# Reading a Polar-Rimmed Pocket: A Helical Minibinder on a Pyridoxamine 5'-Phosphate Oxidase-Like Domain

The target is the pyridoxamine 5'-phosphate oxidase N-terminal domain-containing protein from Caryophanon, possibly shown here as a single domain. Enzymes of the family it is named for use a flavin cofactor to make the active form of vitamin B6. The structures and binding outcomes below are all computed; none is measured.

Target sequence: MSTVQEKALTILQNERIGTLATVYDGKPYARYMTFHNEGFTLYTVTAKNTEKVHDLSQNPHTHILYGYENNGLLEEFLEIEANVTEYDDSTIKEQFVQQFRDDYFADPSEMLVLKITPTRMRIMNKSGNHQEEVPLP

The binder is an 85-residue helical minibinder.

Starting design: GDVDRLDDLFHMLAHAQEQKRMLIKFKAILRKGIKEAKKSGDKKLARKLERMLRAKARRYARLTKRAAALKKAMAVVKARMKAKQ

Co-folded model of the target and the binder:
């Protein structure tokens, strides 16, 4: 594993917050979401009948700005291009149920896990003078 | 729709809670730095770090109020959704 890959994984593991972009009828939409990573793959949760789920079923491409919102300890964040799929693995879903159930989902069947598979990842810094491409497996 | 609103509020709440968690880490680092600056006799650095620590504590308090407001807003939406059943 390269030094750039190790740095990116550190950002993924220590940050949780990013934007998720969707497209409907040629128009962009975005919202902040909370993510969990396994390696370079990201996961998030949402309700099944949301507009974002509908839009992603029509266009699975997304862009994520990840980790920009930290409070000054990290100068680096990620720009991530990715494809989004619905993910119905019971083991992963149970992990997210444990994390989020008390705040939102009374019924886990209303929960949908989104799997986010990066196609390009870059490390950016907030001073704007450095950028690194992350080799993806 | 109500489900989109609830989902947005949930992620806003999760965002506020994550920022609070990160501030706990920042405050711990600052407290350690203050202790070390005082031990070395660097009073100017200690005072600077103490100001930063107070700013982080104020932000933590604001996020705590925001999280409470978000939970309240979520409860309103949940009640509206239940009334439609």
């Amino acid at each position: 594993m390269s030094t750039v890959q190790e740095k990116a994984l550190t950002i993924l593991q220590n940050e949780r917050i990013g934007t998720l972009a969707t497209v409907y009828d040629g128009k962009p939409y975005a919202r902040y979401m909370t993510f969990h990573n396994e390696g370079f793959t990201l996961y998030t949760v949402t309700a099944k009948n949301t507009e974002k789920v509908h839009d992603l079923s029509q266009n699975p491409h997304t862009h994520i700005l990840y980790g920009y919102e930290n409070n000054g300890l990290l100068e680096e964040f990620l720009e991530i291009e990715a494809n989004v799929t619905e993910y119905d693995d019971s083991t992963i879903k149970e992990q997210f149920v444990q994390q989020f159930r008390d705040d939102y989902f009374a019924d886990p069947s209303e929960m949908l896990v989104l799997k986010i598979t990066p196609t390009r990842m870059r490390i950016m810094n907030k001073s704007g003078n450095h950028q690194e491409e992350v080799p993806l497996p | 729709g109500d489900v989109d609103r609830l989902d947005d509020l949930f992620h806003m709440l999760a965002h506020a809670q994550e920022q609070k968690r990160m501030l706990i880490k920042f405050k711990a680092i600052l407290r350690k730095g203050i202790k070390e600056a005082k031990k070395s006799g660097d009073k100017k650095l200690a005072r600077k770090l103490e100001r930063m620590l107070r700013a982080k504590a104020r932000r933590y308090a604001r996020l705590t109020k925001r999280a409470a407001a978000l939970k309240k807003a979520m409860a309103v939406v949940k009640a509206r959704m239940k009334a439609k059943q």

## The site

The target offers a mixed surface. Strand residues Tyr32, Met33, Thr34, Val45, Thr46 and Ala47 form its middle. Beside them lie Phe100, Tyr104 and Phe105, an aromatic patch with Asp103 close by. Lys52 supplies a positive charge at one edge. At another, Asn14 and Glu15 sit near a loop running from Glu69 through Asn70, Asn71 and Gly72 to Leu73.

The binder's first helix makes most of the contacts. In the starting model, its Asp7 pairs with Lys52, its Phe10 packs against Val45, Phe100 and Tyr104, and its Phe26 reaches Leu73. Each step below mutates the template, meaning the best design so far, and compares the result with it.

## Step 1: H11N + R59E

Both mutations replace a basic or potentially basic residue. On helix 1, the binder's His11 packs on Met33 and Val45 and hydrogen-bonds to the backbone of Thr34 and Val45. On helix 2, Arg59 only grazes Asn71.

In simulations of the complex with the target, the H11N + R59E variant is predicted to bind more favorably than the template, and both mutations are carried forward. Asn11 keeps only the packing on Met33, and Glu59 has no steady contact. Nearby, Leu6 and Asp7 now pack on Phe105, and Phe10 gains Phe96. The direct contacts of the two new residues do not explain the gain.

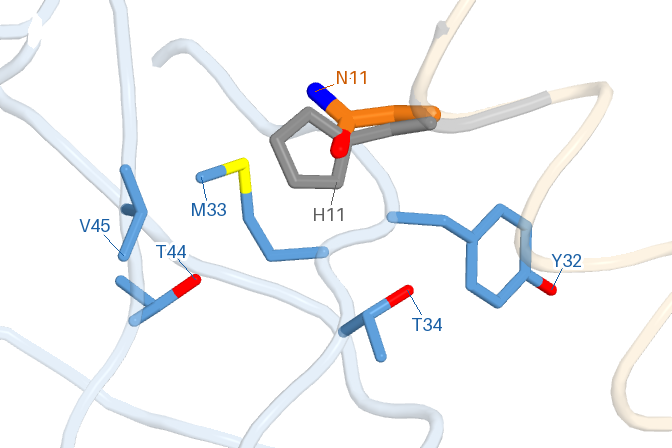
Close-up of H11N near the target's Tyr32, Met33, Thr34 and Val45, with the old side chain in gray, the new one in orange and target residues in blue. Dashes in these pictures mark polar contacts in a single prediction; only those that persist from model to model count as bonds in the text.

## Step 2: D7E + Q17R + E18Q + M22N

All four mutations fall on helix 1. Asp7 hydrogen-bonds to Thr46, forms a salt bridge with Lys52 and packs on Thr50 and Phe105. Gln17 lies near Asp103 with little contact, Glu18 packs on Arg16 and Ile17, and Met22 packs on Leu73.

The affinity of the D7E + Q17R + E18Q + M22N variant probably rises above the template's, so all four mutations stay. Glu7 keeps the Thr46 and Lys52 interactions and adds a hydrogen bond to the backbone of Ala47. Arg17 forms a salt bridge with Asp103, Gln18 hydrogen-bonds to the backbone of Asn14, and Asn22 hydrogen-bonds to Glu15 while packing along Asn70, Asn71 and Leu73. Asn11 also gains hydrogen bonds to Thr34. A better match of charge and polarity is a plausible reason, though the four contributions cannot be separated.

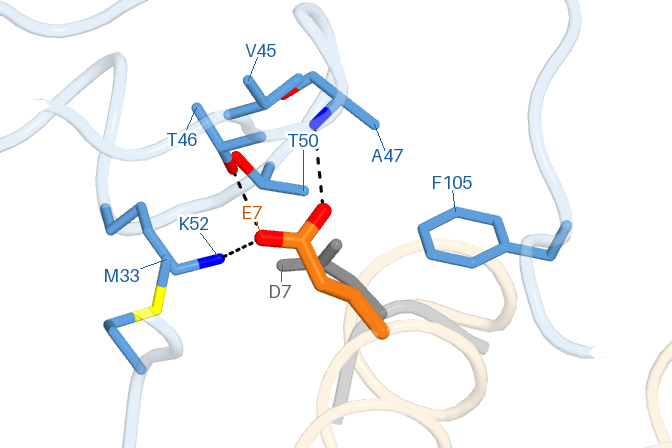
Close-up of D7E beside the target's Thr46, Ala47, Thr50, Lys52 and Phe105.

## Step 3: E7F + F10Y + M74H + K78L

Two mutations alter helix 1 and two alter helix 2. Glu7 holds Lys52, Thr46 and the backbone of Ala47. Phe10 packs among Phe96, Phe100, Asp103, Tyr104 and Phe105. Met74 lies close to Asp103, and Lys78 packs on Phe105.

E7F + F10Y + M74H + K78L is predicted to make binding weaker, and the template stands. Phe7 packs on Val45, Thr46, Ala47 and Met111, Tyr10 on Thr34, Phe100 and Tyr104, and His74 on Tyr104, while Leu78 finds no steady partner. Asp4 moves from Glu51 to a salt bridge with Lys52. Phenylalanine cannot replace the charge of Glu7, which may contribute to the loss.

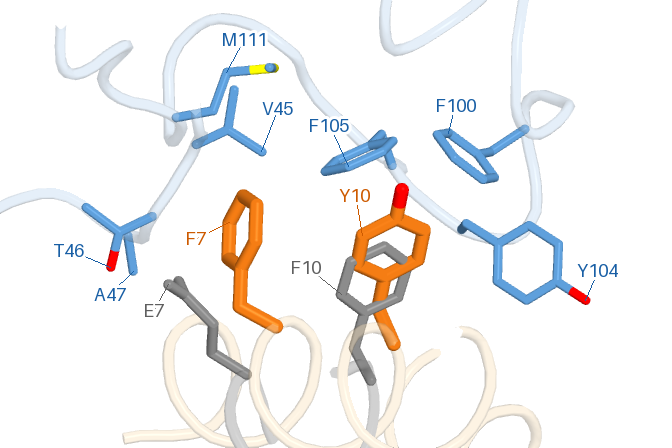
Close-up of E7F and F10Y against the target's Val45, Thr46, Ala47, Phe100, Tyr104 and Met111.

## Step 4: F10Y + Q18M

Here Phe10, in its aromatic surroundings, again becomes tyrosine, this time alongside a change at Gln18. That glutamine hydrogen-bonds to the backbone of Asn14 and packs on Ile17.

F10Y + Q18M is likely a setback by the model's estimate, and neither mutation is kept. Tyr10 still packs on Phe100, Asp103 and Phe105 but loses Phe96 and Tyr104. Met18 retains Ile17 without the hydrogen bond. Asn22 exchanges its bond to Glu15 for one to the backbone of Asn70, and Lys56 loses its hydrogen bond to the backbone of Asn71. Methionine's inability to replace the polar contact at Asn14 may be part of the cause.

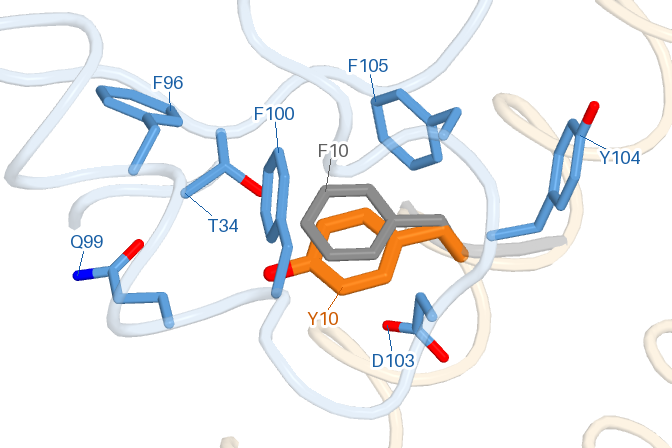
Close-up of F10Y among the target's Phe96, Phe100, Asp103, Tyr104 and Phe105.

## Step 5: E7N + A14K

Glu7, with its salt bridge to Lys52 and its hydrogen bonds to Thr46 and the backbone of Ala47, becomes asparagine. Ala14, a small residue lightly touching Ile17, Thr34 and Phe100, becomes lysine.

Carrying E7N + A14K, the binder is predicted to bind far worse than the template, which therefore remains. The model cannot place this variant reliably, so no new contacts can be read from it. Asparagine is polar but uncharged, so losing the attraction to Lys52 may matter; the added lysine could be equally to blame.

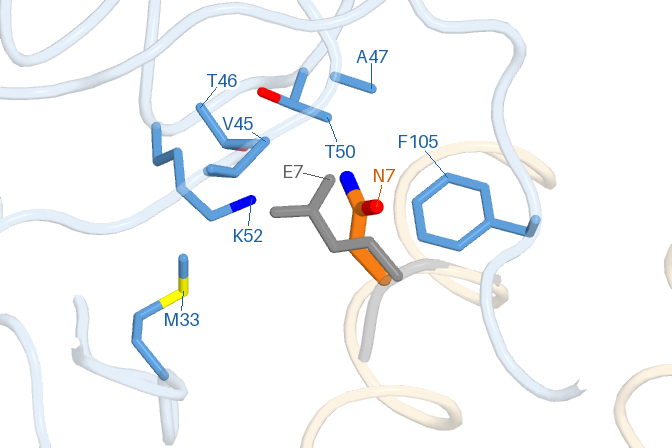
Close-up of E7N laid onto the earlier design's pose, near the target's Thr46, Ala47, Lys52 and Phe105.

## Step 6: F10W + K56N

Phe10 becomes the larger aromatic tryptophan. On helix 2, Lys56, which hydrogen-bonds to the backbone of Asn71, becomes asparagine.

With F10W + K56N installed, the binder is expected to prove roughly equivalent to the template, which is left unchanged. Trp10 packs on Thr34, Phe96, Phe100, Tyr104 and Phe105 and hydrogen-bonds to the backbone of Asp103. Asn56 has no steady contact, and the hydrogen bond from Glu59 to Asn71 disappears. New contacts around the tryptophan may offset those lost at the loop.

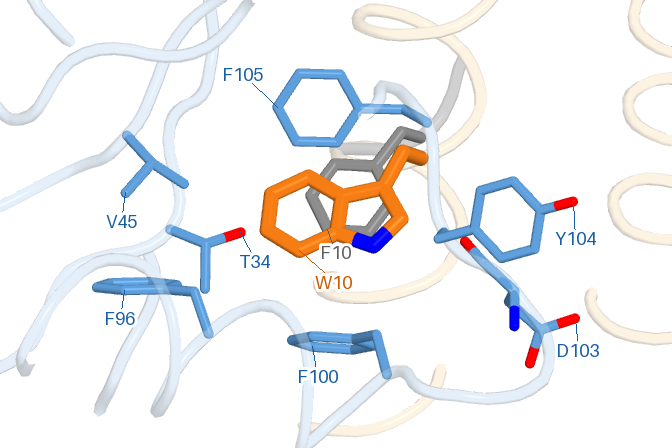
Close-up of F10W with the target's Thr34, Phe96, Phe100, Asp103, Tyr104 and Phe105.

## Step 7: Q19V + N22R

These mutations face the target's loop. Gln19 packs on Asn71. Asn22 hydrogen-bonds to Glu15 and packs on Asn70, Asn71 and Leu73.

In simulations of the complex with the target, the Q19V + N22R variant is predicted to bind less favorably than the template, and it is set aside. Val19 keeps Asn71, and Arg22 gains a salt bridge with Glu15 and a hydrogen bond to Asn70. Around them, however, His15 loses Tyr32, Gln18 loses Ile17 and Leu23 loses Asn71. The larger arginine may disturb its neighbors more than its charge repays.

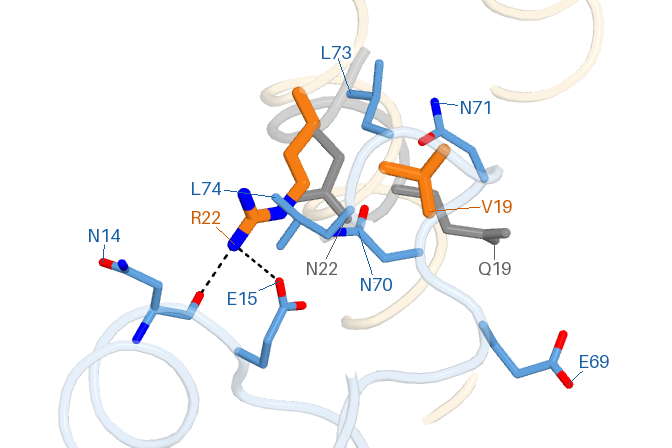
Close-up of Q19V and N22R near the target's Glu15, Asn70, Asn71 and Leu73.

## Step 8: E7D + N22K

Glu7 returns to the shorter aspartate of the starting design, and Asn22, in contact with Glu15 and the loop, becomes lysine.

The E7D + N22K variant's affinity probably sinks below the template's, so Glu7 and Asn22 remain. Asp7 keeps Thr46 and Lys52 but loses the hydrogen bond to the backbone of Ala47. Lys22 forms a salt bridge with Glu15 and hydrogen-bonds to the backbone of Asn14, yet gives up its loop packing. Gln19 also loses Asn71, and Lys25 loses Leu73. Aspartate's shorter reach may contribute, but the lysine change is not isolated from it.

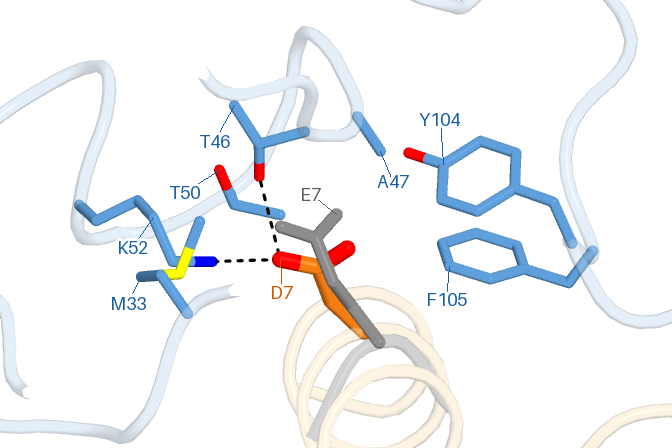
Close-up of E7D with the target's Thr46, Ala47, Thr50, Lys52 and Phe105.

## Step 9: R17L + N22K

Arg17, joined to Asp103 by a salt bridge, becomes leucine. Asn22 again becomes lysine.

R17L + N22K is predicted to make binding weaker, and the template does not change. Leu17 barely meets Asp103, while Lys22 pairs with Glu15 but no longer packs on the loop. Gln18 loses both Asn14 and Ile17. An uncharged leucine cannot maintain the attraction to Asp103, a likely part of the cost.

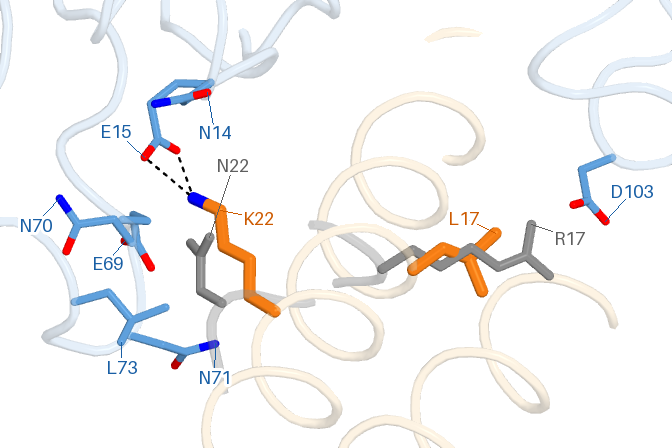
Close-up of R17L and N22K with the target's Glu15, Asn70, Asn71, Leu73 and Asp103.

## Step 10: E7L + A14E

Glu7, the partner of Lys52, becomes leucine, and the lightly engaged Ala14 becomes glutamate.

E7L + A14E is likely a setback in the model's view, and both original residues are retained. Leu7 packs on Thr46, Ala47 and Phe105, and Glu14 packs on Thr34. Val3 picks up Ala47 and Glu110, whereas Asp4 leaves Glu51 for Ala47. Leucine provides nonpolar contact but leaves Lys52 without its charged partner, which may account for some of the loss.

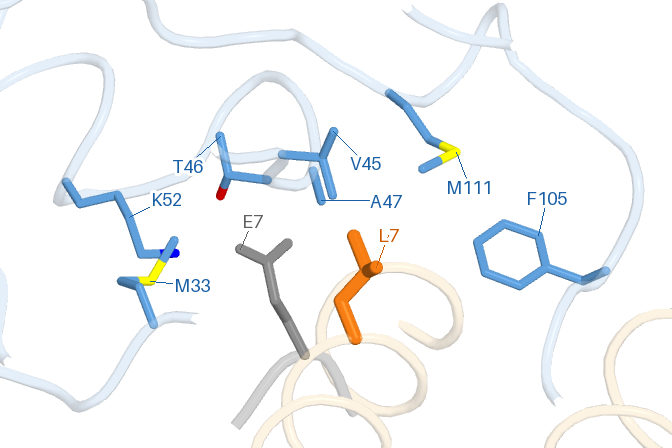
Close-up of E7L with the target's Thr46, Ala47, Lys52 and Phe105.

## Step 11: G1T + E7Y + L13H + Q19H

Gly1 lies near Glu51 at the binder's start, and Glu7 makes its familiar contacts with Thr46, Ala47 and Lys52. Leu13 packs on Asp103 and Gln19 on Asn71. All four are replaced together.

Carrying G1T + E7Y + L13H + Q19H, the binder is predicted to bind far worse than the template, so none of the mutations is adopted. The model gives no dependable placement, and there are no new contacts to interpret. Tyrosine lacks the negative charge of Glu7, one possible factor among four.

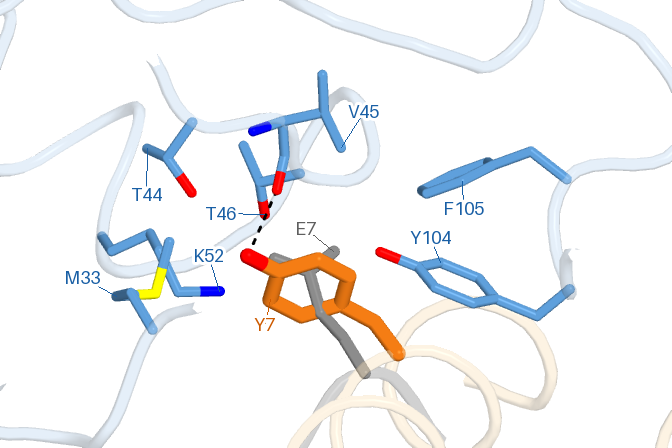
Close-up of E7Y near the target's Val45, Thr46, Lys52, Tyr104 and Phe105.

## Step 12: N22M + K25N

Asn22, which bonds to Glu15 and packs on the loop, returns to the starting design's methionine. Lys25, which packs on Leu73, becomes asparagine.

With N22M + K25N installed, the binder is expected to prove inferior to the template, and Asn22 and Lys25 stay. Met22 packs on Asn70 and Leu73 but has no hydrogen bond to Glu15. Asn25 makes no steady contact, and Glu59 loses its bond to Asn71. Weaker polar engagement is a reasonable explanation.

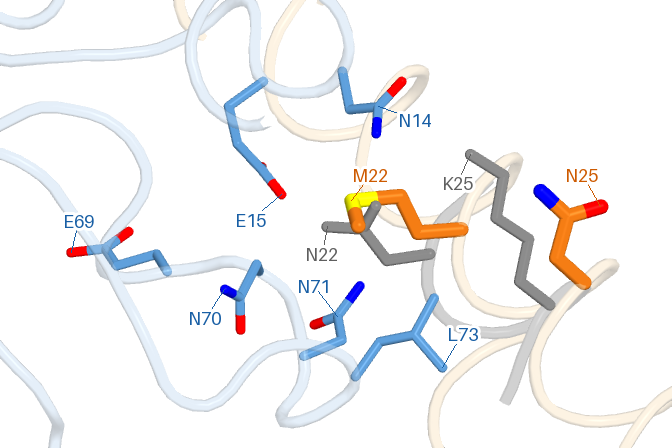
Close-up of N22M and K25N near the target's Glu15, Asn70, Asn71 and Leu73.

## Step 13: F10V + F26S

Both mutations shrink an aromatic side chain. Phe10 packs on Phe96, Phe100, Asp103, Tyr104 and Phe105; Phe26 packs on Asn71, Gly72 and Leu73.

In simulations of the complex with the target, the F10V + F26S variant is predicted to bind more favorably than the template, and it takes over that role. Val10 retains only Phe100 and Tyr104. Ser26 packs on Leu73 and hydrogen-bonds to its backbone, while His15 gains a hydrogen bond to the backbone of Glu69. The polar fit at the loop may help, but the contacts do not show why the smaller Val10 is tolerated.

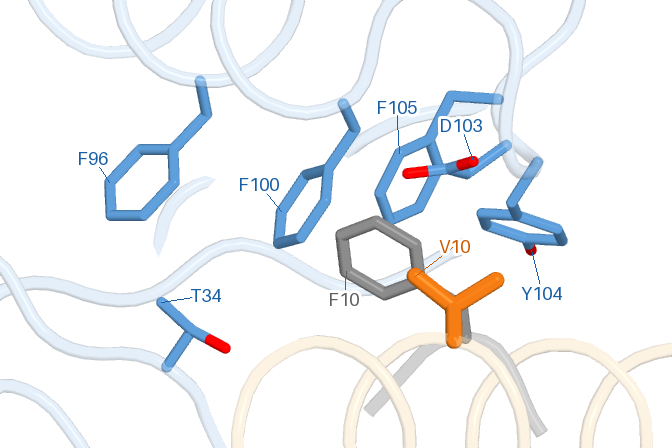
Close-up of F10V with the target's Phe96, Phe100, Asp103, Tyr104 and Phe105.

## Step 14: L13I + S26F

Leu13 now makes only slight contact with Asp103 and becomes isoleucine. Ser26, bonded to the backbone of Leu73, returns to phenylalanine while Val10 remains.

The L13I + S26F variant's affinity probably sinks below the template's, and Ser26 is kept along with Leu13. Phe26 recovers its packing on Asn71, Gly72 and Leu73, but Ile13 has no steady contact and Arg17 loses its salt bridge with Asp103. More packing does not compensate here, perhaps because phenylalanine cannot make serine's hydrogen bond.

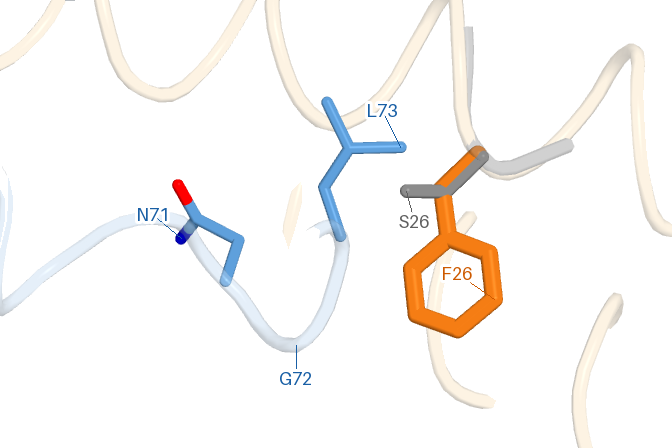
Close-up of S26F against the target's Asn71, Gly72 and Leu73.

## Step 15: R17I + Q18K

Arg17, paired with Asp103, becomes isoleucine. Gln18, bonded to the backbone of Asn14 and packed on Ile17, becomes lysine.

R17I + Q18K is predicted to make binding weaker, and the template persists. The binder's new Ile17 has no steady contact. Lys18 preserves both of glutamine's interactions and also packs on Glu15. Since position 18 keeps its contacts, the missing Arg17 salt bridge is the likelier cause, though not a proven one.

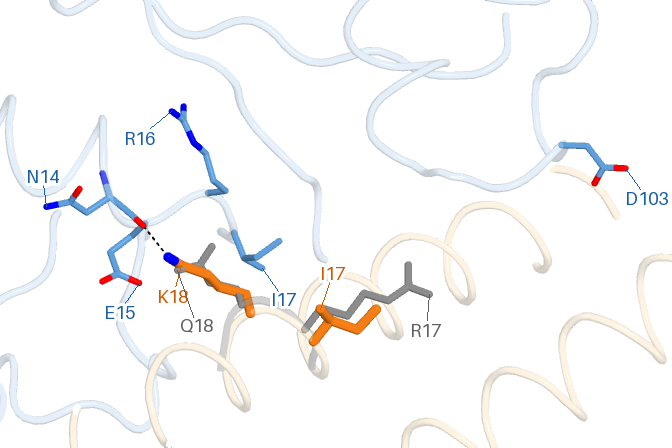
Close-up of R17I and Q18K near the target's Asn14, Glu15, Ile17 and Asp103.

## Step 16: K56R + M74L

Both mutations are conservative and lie on helix 2. Lys56 hydrogen-bonds to the backbone of Asn71, and Met74 packs on Asp103.

K56R + M74L is likely a setback according to the model, and neither mutation is accepted. Arg56 only skims Gly72 and Leu73, while Leu74 still packs on Asp103. Ser26 loses its hydrogen bond to the backbone of Leu73. Fewer polar contacts with the loop may explain the decline, but the evidence is thin.

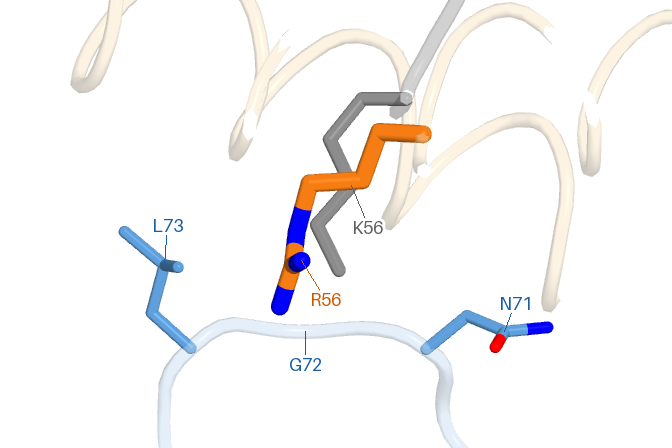
Close-up of K56R beside the target's Asn71, Gly72 and Leu73.

## Step 17: N11S + S26Y

Asn11 packs on Tyr32 and Met33 and hydrogen-bonds to both the side chain and the backbone of Thr34. It becomes serine, while Ser26 becomes tyrosine.

Carrying N11S + S26Y, the binder is predicted to bind far worse than the template, and both original residues are retained. Ser11 shifts to Tyr32, packing on it and bonding to its backbone, and loses Thr34. Tyr26 packs on Leu73 without serine's hydrogen bond, and Asn22 loses its bonds to Glu15 and Asn70. The shorter Ser11 and the bulkier Tyr26 are both plausible contributors.

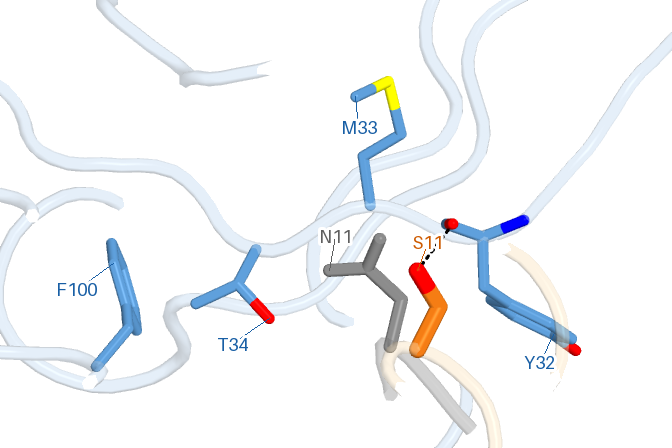
Close-up of N11S near the target's Tyr32, Met33 and Thr34.

## Step 18: Q18T + K56F

Gln18, again the partner of Asn14 and Ile17, becomes threonine. Lys56, bonded to the backbone of Asn71, becomes phenylalanine.

With Q18T + K56F installed, the binder is expected to prove inferior to the template, so neither mutation is carried forward. Thr18 keeps Ile17 but loses Asn14, and Phe56 packs on Gly72 and Leu73. His15 and Asn22 lose hydrogen bonds to the loop backbone. Nonpolar packing seems a poor exchange for these polar links.

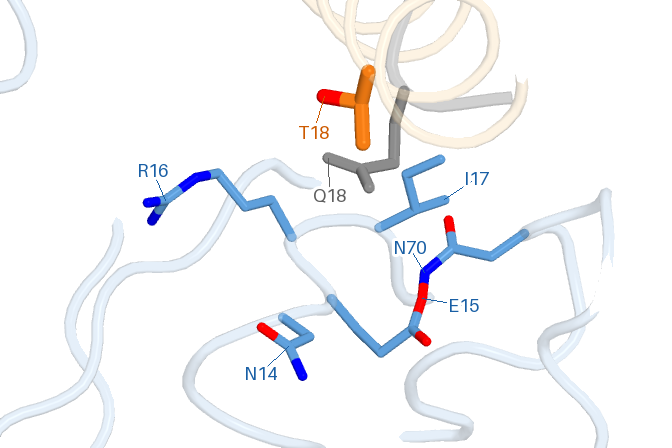
Close-up of Q18T near the target's Asn14, Glu15, Ile17 and Asn70.

## The best design

The best design is the template established by F10V + F26S, which also carries H11N, R59E, D7E, Q17R, E18Q and M22N. It is predicted to bind far better than the starting design.

Final design: GDVDRLEDLVNMLAHARQQKRNLIKSKAILRKGIKEAKKSGDKKLARKLERMLRAKAREYARLTKRAAALKKAMAVVKARMKAKQ

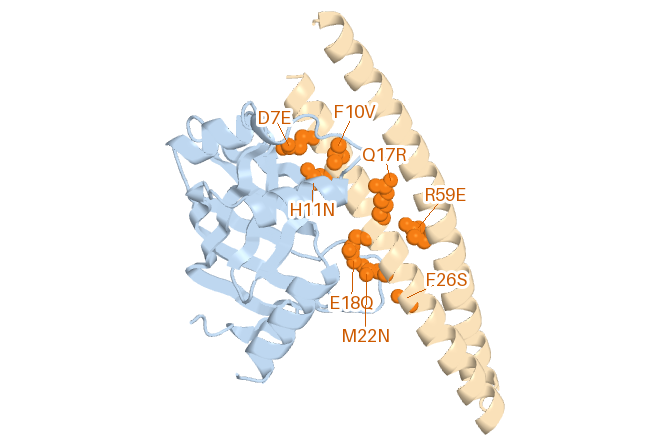
The whole final complex, with the target in pale blue, the binder in pale orange and the side chains that differ from the start as orange spheres.

## What this target wants from a binder

The predictions favor a first helix that matches the target's polar features one by one while packing modestly on its aromatic patch. Since every step combines mutations, these preferences belong to positions in context, not to proven single effects.

Position 7 favors an acid facing Lys52 and Thr46. Glutamate appears in the best design; aspartate, asparagine, leucine, phenylalanine and tyrosine all occur in variants predicted to be weaker. Position 17 favors arginine opposite Asp103, as both nonpolar replacements accompany losses. Position 11 favors asparagine, whose side chain can engage Thr34.

Near the loop, position 22 favors asparagine, which reaches Glu15 and Asn70. Arginine and lysine can pair with Glu15 there, yet their variants still fall short, so adding charge is not enough. Position 26 favors a small polar serine over phenylalanine or tyrosine. Glutamine at position 18 suits Asn14 and Ile17, although lysine can make the same contacts. Lys56 is best left in place, with less certainty: its arginine and phenylalanine variants decline, but asparagine, paired with F10W, comes out level.

Position 10 needs a nonpolar side chain against Phe100 and Tyr104, but not necessarily a large one. Valine is in the best design, tryptophan holds level in its combination, and both tyrosine variants decline. The main things to avoid are giving up the charged partners of Lys52 and Asp103, and trading hydrogen bonds along the Glu69–Leu73 loop for greasy bulk.